Side-chain changes in an antibody Fv against a Bacillota copper chaperone

The Fv covered a surface of a Bacillota copper chaperone formed by a loop and helix rich in methionine and cysteine, flanked by a histidine and lysine in a second loop and by a tyrosine just beyond another helix. Every statement about binding here was inferred from predicted structures, and neither structures nor outcomes were measured.

Target sequence: MVKTILKIEGMMCGMCESHINAAIRKHFDVKKVKSSHKKGQTVIVSYEKIDTRALKKVIDETGYTLKSVEQSEDE

Starting Fv: VH: QVQLQESGPGLVKPSQTLSLTCSFSGFSTTIKAVTWGWIRQPSGKGLEWLAHILYDGDTFYNPSLKSRLTISKDTSKNQVSLKITSVTAADTAVYFCAHTVHVPPMRSYWGQGTLVTVSS VL: DIQMTQSTSSLSASVGDRVTITCRASQSIDKYLNWYQQKPGKAVKLLIYYASRLASGVPSRFSGSGSGTDYTLTISSLQQEDFATYFCQQNDSYHLTFGQGTKLEIK

Structure prediction before any mutation:
Amino acid sequence: MVKTILKIEGMMCGMCESHINAAIRKHFDVKKVKSSHKKGQTVIVSYEKIDTRALKKVIDETGYTLKSVEQSEDE
Amino acid sequence: QVQLQESGPGLVKPSQTLSLTCSFSGFSTTIKAVTWGWIRQPSGKGLEWLAHILYDGDTFYNPSLKSRLTISKDTSKNQVSLKITSVTAADTAVYFCAHTVHVPPMRSYWGQGTLVTVSS
Amino acid sequence: DIQMTQSTSSLSASVGDRVTITCRASQSIDKYLNWYQQKPGKAVKLLIYYASRLASGVPSRFSGSGSGTDYTLTISSLQQEDFATYFCQQNDSYHLTFGQGTKLEIK
Repeated sequence: MVKTILKIEGMMCGMCESHINAAIRKHFDVKKVKSSHKKGQTVIVSYEKIDTRALKKVIDETGYTLKSVEQSEDE
Repeated sequence: QVQLQESGPGLVKPSQTLSLTCSFSGFSTTIKAVTWGWIRQPSGKGLEWLAHILYDGDTFYNPSLKSRLTISKDTSKNQVSLKITSVTAADTAVYFCAHTVHVPPMRSYWGQGTLVTVSS
Repeated sequence: DIQMTQSTSSLSASVGDRVTITCRASQSIDKYLNWYQQKPGKAVKLLIYYASRLASGVPSRFSGSGSGTDYTLTISSLQQEDFATYFCQQNDSYHLTFGQGTKLEIK
């Protein structure tokens, strides 16, 4: 299992969370995704590491700004 | 300058499908954290959110009405449409379209509304 | 659903008065609250977002405050053009909900 934490700027409402979650699920094979506009954060759980450049591209297309990516392996 | 204009049928009979169109102009094409949406207001009552459609085409609906609602966007015509199936008198309202920019500074632009009456 | 309550349905005031309109949420909404102005025959106008941030082009006599469940809109010196209906609206959820509105009338 890989845990990926995104810091995202510009989430100002609950709709923003749903938008980010949907975009991630459309483009990546993930077990869980949860966004919090209050924390400016999206947490992804997946079986394999996700390419950071692909993540940036997907988030840029939503109109929000990806500030940082942290990935860790947890088994 | 962002401008929105609703267009609707005025009068619809019960059990029919209500179709609404909103024409947009003057909006930014570089800001993608945006929604187009529909809100309604029955006479003398509060505002009820119906649906949003996002820049990428994802849709969100009021859970209490979801089975009856369809929102769509035609980017080539700068139009957003709403359909409400199986209408009753409870669907009589002024219908507004709105365009919202969700990144600061937040901006929300509304049309003037169009009255739809559901009556025999 | 997050229910929004504006306990006062109408309020009478005079030009120059200081007016306060209140809004209460059924649960904490962490300042994710907007205020709108509605006049007959005109487009609804966003006044305040994130509880206290003034929208572009809105006069500085308008201000918002609050946190948790309790929020207020204040007009520091009422002008003739401010007679309208005011709605609060939460956007902490994707399911947007509005207060019932407070109509501000000339005394």

HC and LC mark the antibody's heavy and light chains, each numbered sequentially. At the start, HC CDR2 lay against target Met15, Ser18 and His19, while HC CDR3 and the LC shared target Met12 and Cys13. HC Ala33 and Val103 met target Tyr64, and LC Asp30 and Asp92 formed salt bridges with target Lys38. Each design was built from, and compared with, the best so far, called the incumbent.

HC Ala33Val, in CDR1, left computed binding about the same. Valine kept the contact with target Tyr64 and reached the adjacent Gly63, but HC Val103 lost its own contact with that tyrosine. Gain and loss may have cancelled, and alanine stayed.

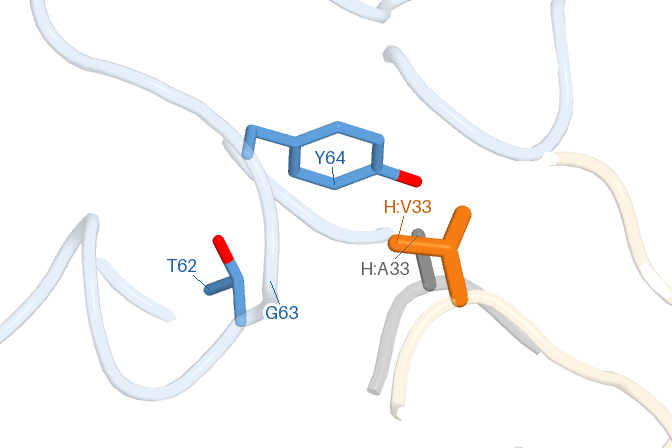
HC Ala33Val beside target Thr62, Gly63 and Tyr64, with the old side chain gray, the new one orange and target residues blue. These views use one predicted model apiece and draw its polar contacts as dashes; a bond that most other predictions lack is treated as absent in the text.

HC Ala33Trp was predicted to weaken binding. Alanine had rested against target Tyr64, whereas the tryptophan variant could not be placed reliably on the target. The indole may have been too large for the site, and it was not kept.

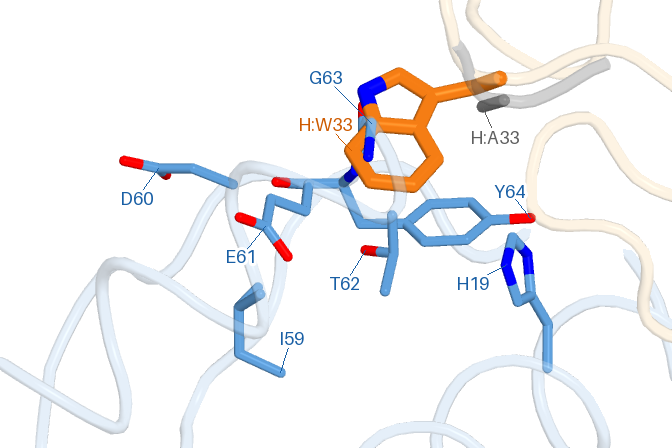
HC Ala33Trp laid onto the earlier pose, near target His19 and Ile59 through Tyr64.

For HC Pro104Trp, in CDR3, the predicted effect was negative. Proline had touched target Met12, but this design gave no dependable complex from which to read new contacts. A bulky ring may fit poorly here, and proline remained.

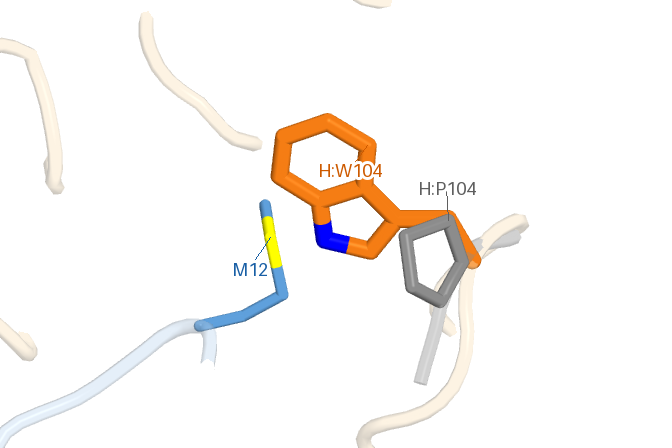
HC Pro104Trp laid onto the earlier pose, beside target Met12.

HC Val103Gln with LC Tyr94Met, both in CDR3 loops, made little predicted difference. The polar glutamine gave up valine's contact with target Tyr64 and only grazed Gly63. Methionine settled against target Ser18, where tyrosine had merely brushed Gly14 and Met15. The effects could not be separated, and neither change was retained.

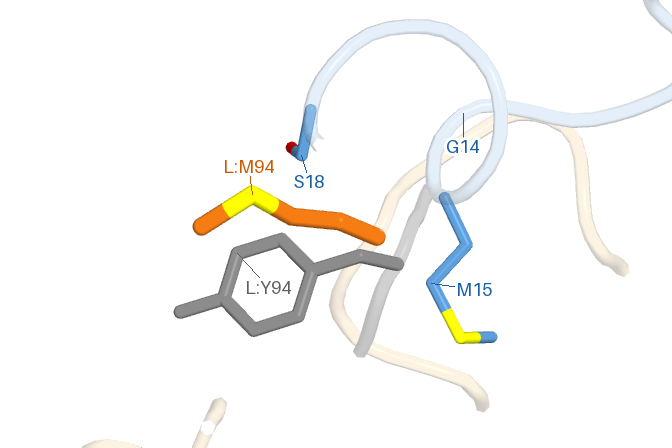
LC Tyr94Met with target Gly14, Met15 and Ser18.

HC Pro104Arg was computed to be roughly neutral. Unlike proline, arginine scarcely reached target Met12. HC Met106 and LC Tyr49 took up contact with that methionine as LC Tyr50 left it, and HC His102 parted from target Cys13. Neighbors apparently compensated, and the incumbent stood.

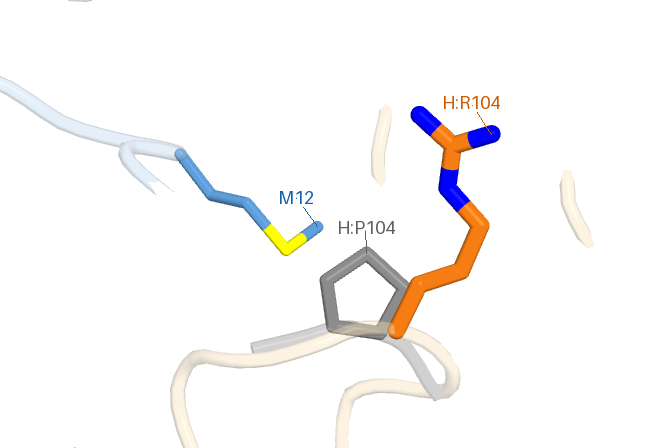
HC Pro104Arg beside target Met12.

With HC Phe60Ile, in CDR2, the Fv was about as likely to bind, by the model. Isoleucine preserved the ring's hydrophobic contact with target Met15 but not the one with Ser18, suggesting that the latter mattered little. Phenylalanine was kept.

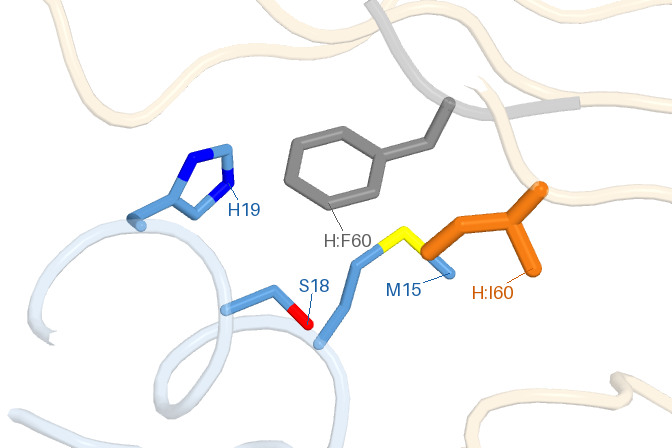
HC Phe60Ile with target Met15, Ser18 and His19.

HC Tyr55Glu, also in CDR2, was predicted to strengthen binding. Neither the aromatic residue nor its acidic replacement touched the target consistently, so direct contacts did not explain the gain. This design became the incumbent.

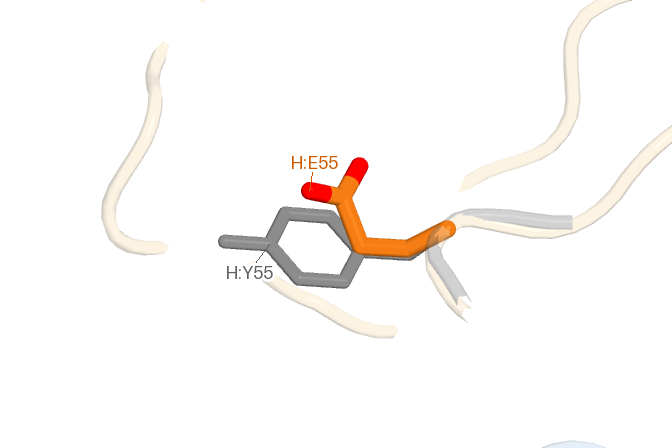
HC Tyr55Glu, with the old binder laid onto the new pose and no target residue close enough to draw.

HC His102Pro, in CDR3, was computed to be favorable. In the incumbent, histidine lay against target Cys13, Met15 and His19, whereas proline touched Cys16 instead. HC Ala33 gained contact with target Thr62, and LC Asp30 lost its packing against target Lys38. A compact ring that restricts the backbone may have helped the loop seat. The change was carried forward.

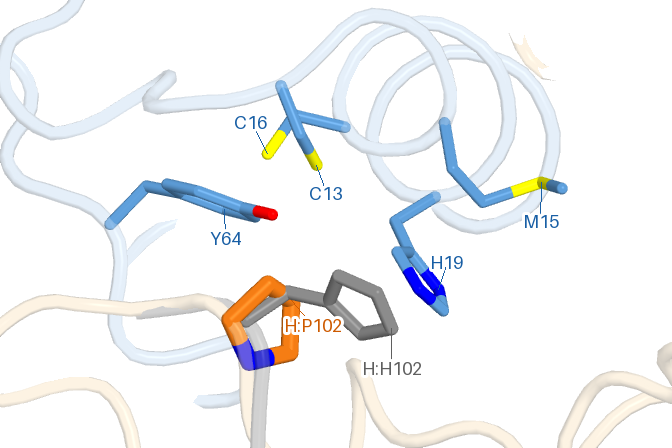
HC His102Pro among target Cys13, Met15, Cys16, His19 and Tyr64.

When HC Ala33Asn was combined with HC His52Trp, in CDR2, computed binding went down sharply. Alanine had by then been touching target His19, Thr62 and Tyr64. Asparagine kept the first two and hydrogen-bonded to the threonine's backbone, but lost the tyrosine. Tryptophan, like histidine, lay against target Met15. A backbone hydrogen bond between HC Lys32 and target Glu61 also disappeared. Either burial of a polar amide or added bulk could have been responsible, and both changes were dropped.

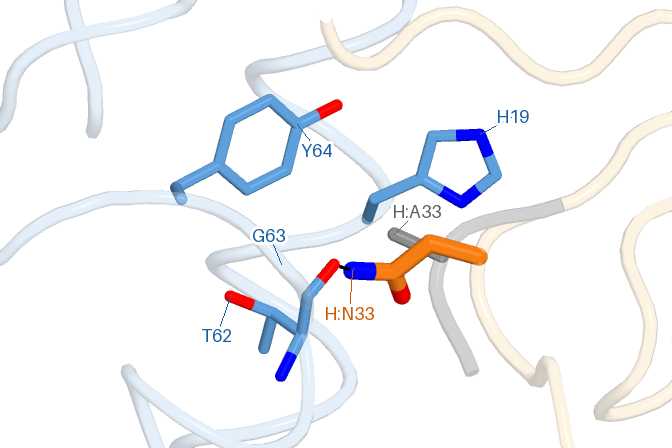
HC Ala33Asn with target His19, Thr62, Gly63 and Tyr64.

HC Ala33Phe made the Fv far less likely to bind, by the model. The ring retained target His19 and Thr62 and reached Ala23, but lost Tyr64. The bond between HC Lys32 and target Glu61 was again absent. As with tryptophan, a large aromatic side chain seemed to exceed the available room, and the incumbent was unchanged.

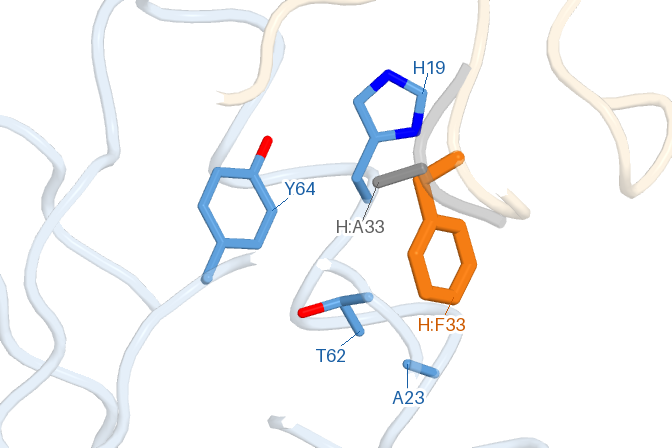
HC Ala33Phe with target His19, Ala23, Thr62 and Tyr64.

HC Pro102Met was computed to be unfavorable. Methionine added target Cys13, Met15 and His19 to proline's contact with Cys16. However, HC Ala33 lost target His19 and Thr62, and HC Lys32 lost its bond to target Glu61. Like histidine, the longer side chain seemed to gain local contact at the expense of CDR1, and proline stayed.

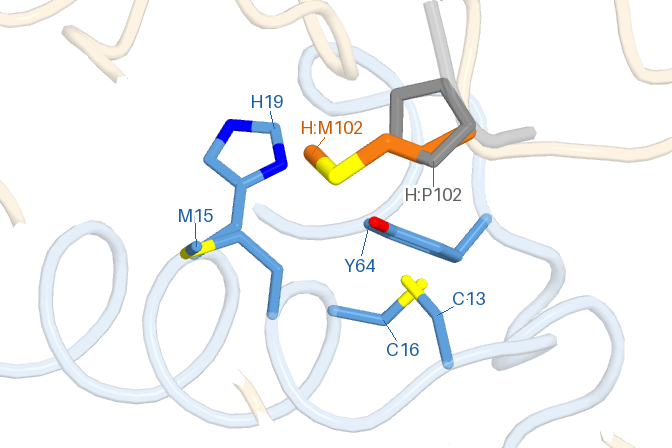
HC Pro102Met among target Cys13, Met15, Cys16, His19 and Tyr64.

Together, LC Tyr50Val in CDR2 and LC Asp92Gln in CDR3 were predicted to weaken binding. Valine still touched target Met12. Glutamine kept a hydrogen bond to target His37, but lost the backbone bond to it and, being uncharged, the salt bridge to target Lys38. LC Tyr32 also left target Cys13, and LC Arg53 left target Met12. New contacts from HC Lys32, Thr35 and Pro102 to target Glu61, His19 and Tyr64, respectively, did not make up the difference. The missing charge was a plausible cause, although it was not tested alone. Neither change was kept.

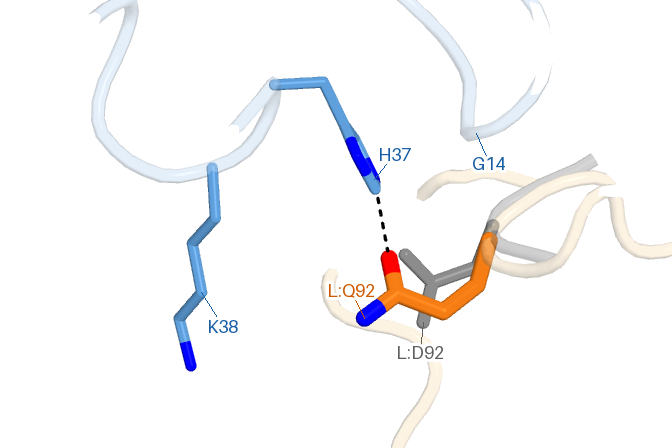
LC Asp92Gln with target Gly14, His37 and Lys38.

For HC Ala33Val with HC Val34Ile, both in CDR1, the predicted effect was positive. Valine matched alanine's contacts with target His19, Thr62 and Tyr64, and HC residue 34 only grazed that histidine before and after. The differences lay nearby, where HC Thr35 and Glu55 formed hydrogen bonds to target His19 and HC Asp56 met target Ala22. HC Pro102 lost target Cys16, and the bond from HC Lys32 to target Glu61 was lost here too, suggesting it was dispensable. Slightly larger aliphatic side chains may have repositioned the loops. Because HC Ala33Val had been neutral in the starting Fv, the gain could have reflected isoleucine, the pair or the altered background. Both changes entered the incumbent.

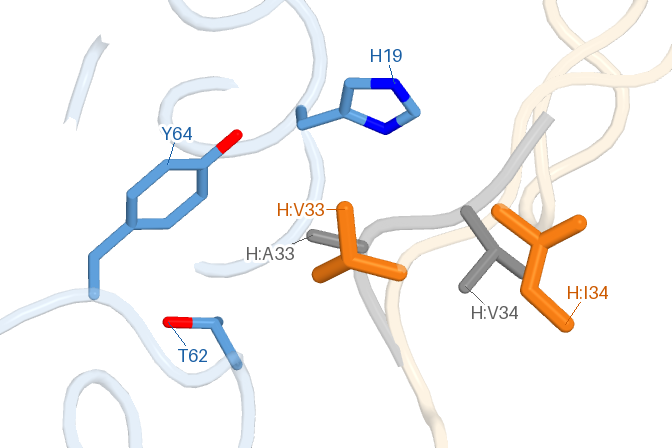
HC Ala33Val and HC Val34Ile with target His19, Thr62 and Tyr64.

LC Arg53Lys, in CDR2, had no clear predicted effect. Lysine preserved the charge but not arginine's contact with target Met12, which therefore appeared to contribute little. Arginine remained.

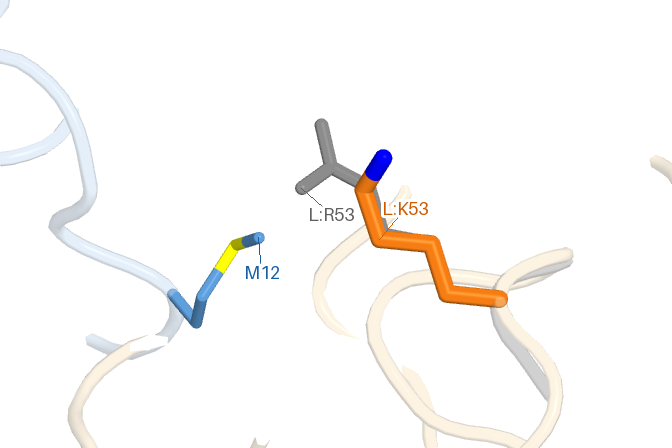
LC Arg53Lys beside target Met12.

After LC Tyr94Pro, in CDR3, computed binding stayed about level. Tyrosine lay against target Met15 in the incumbent, while proline hardly reached it, so this contact seemed to be minor. The change was not adopted.

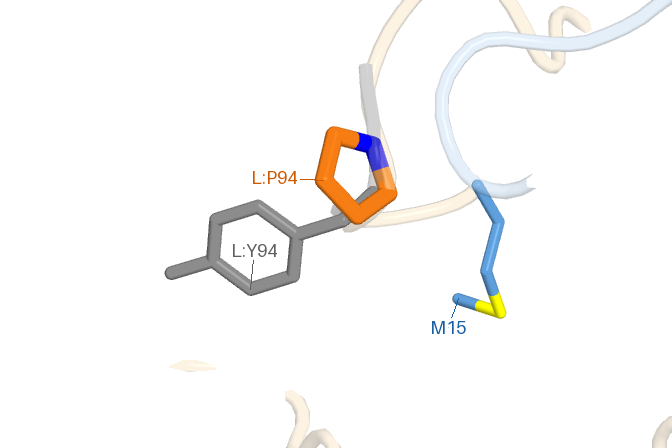
LC Tyr94Pro beside target Met15.

The best design overall carried HC Ala33Val, Val34Ile, Tyr55Glu and His102Pro, with the LC unchanged. By the model, it was far more likely to bind than the starting Fv, and its interface was predicted with confidence.

Final Fv: VH: QVQLQESGPGLVKPSQTLSLTCSFSGFSTTIKVITWGWIRQPSGKGLEWLAHILEDGDTFYNPSLKSRLTISKDTSKNQVSLKITSVTAADTAVYFCAHTVPVPPMRSYWGQGTLVTVSS VL: DIQMTQSTSSLSASVGDRVTITCRASQSIDKYLNWYQQKPGKAVKLLIYYASRLASGVPSRFSGSGSGTDYTLTISSLQQEDFATYFCQQNDSYHLTFGQGTKLEIK

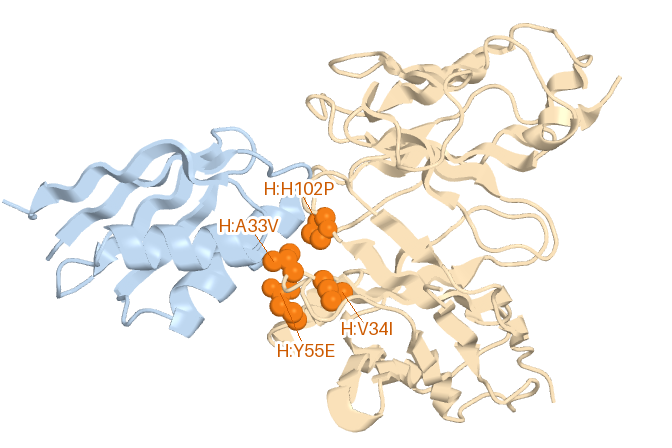
The whole final complex, with the target pale blue, the binder pale orange and side chains that differ from the start as orange spheres.

Overall, the predictions favored a small aliphatic residue at HC 33 against target His19, Thr62 and Tyr64, best as valine alongside HC Ile34. They also favored proline at HC 102 and glutamate at HC 55, which ultimately joined HC Thr35 in hydrogen bonding to target His19. The preferred interface covered target Met15 with HC His52, Leu54 and Phe60, and target Met12 with HC Pro104 and LC Tyr32 and Tyr50. It also kept acidic LC Asp30 and Asp92 beside target Lys38. The substitutions tried at HC 60, LC 53 and LC 94 were tolerated. The predictions disfavored large aromatics at HC 33, tryptophan at HC 104 and longer side chains at HC 102, even when these touched more of the target. They also disfavored HC Asn33 paired with HC Trp52, and LC Val50 paired with LC Gln92.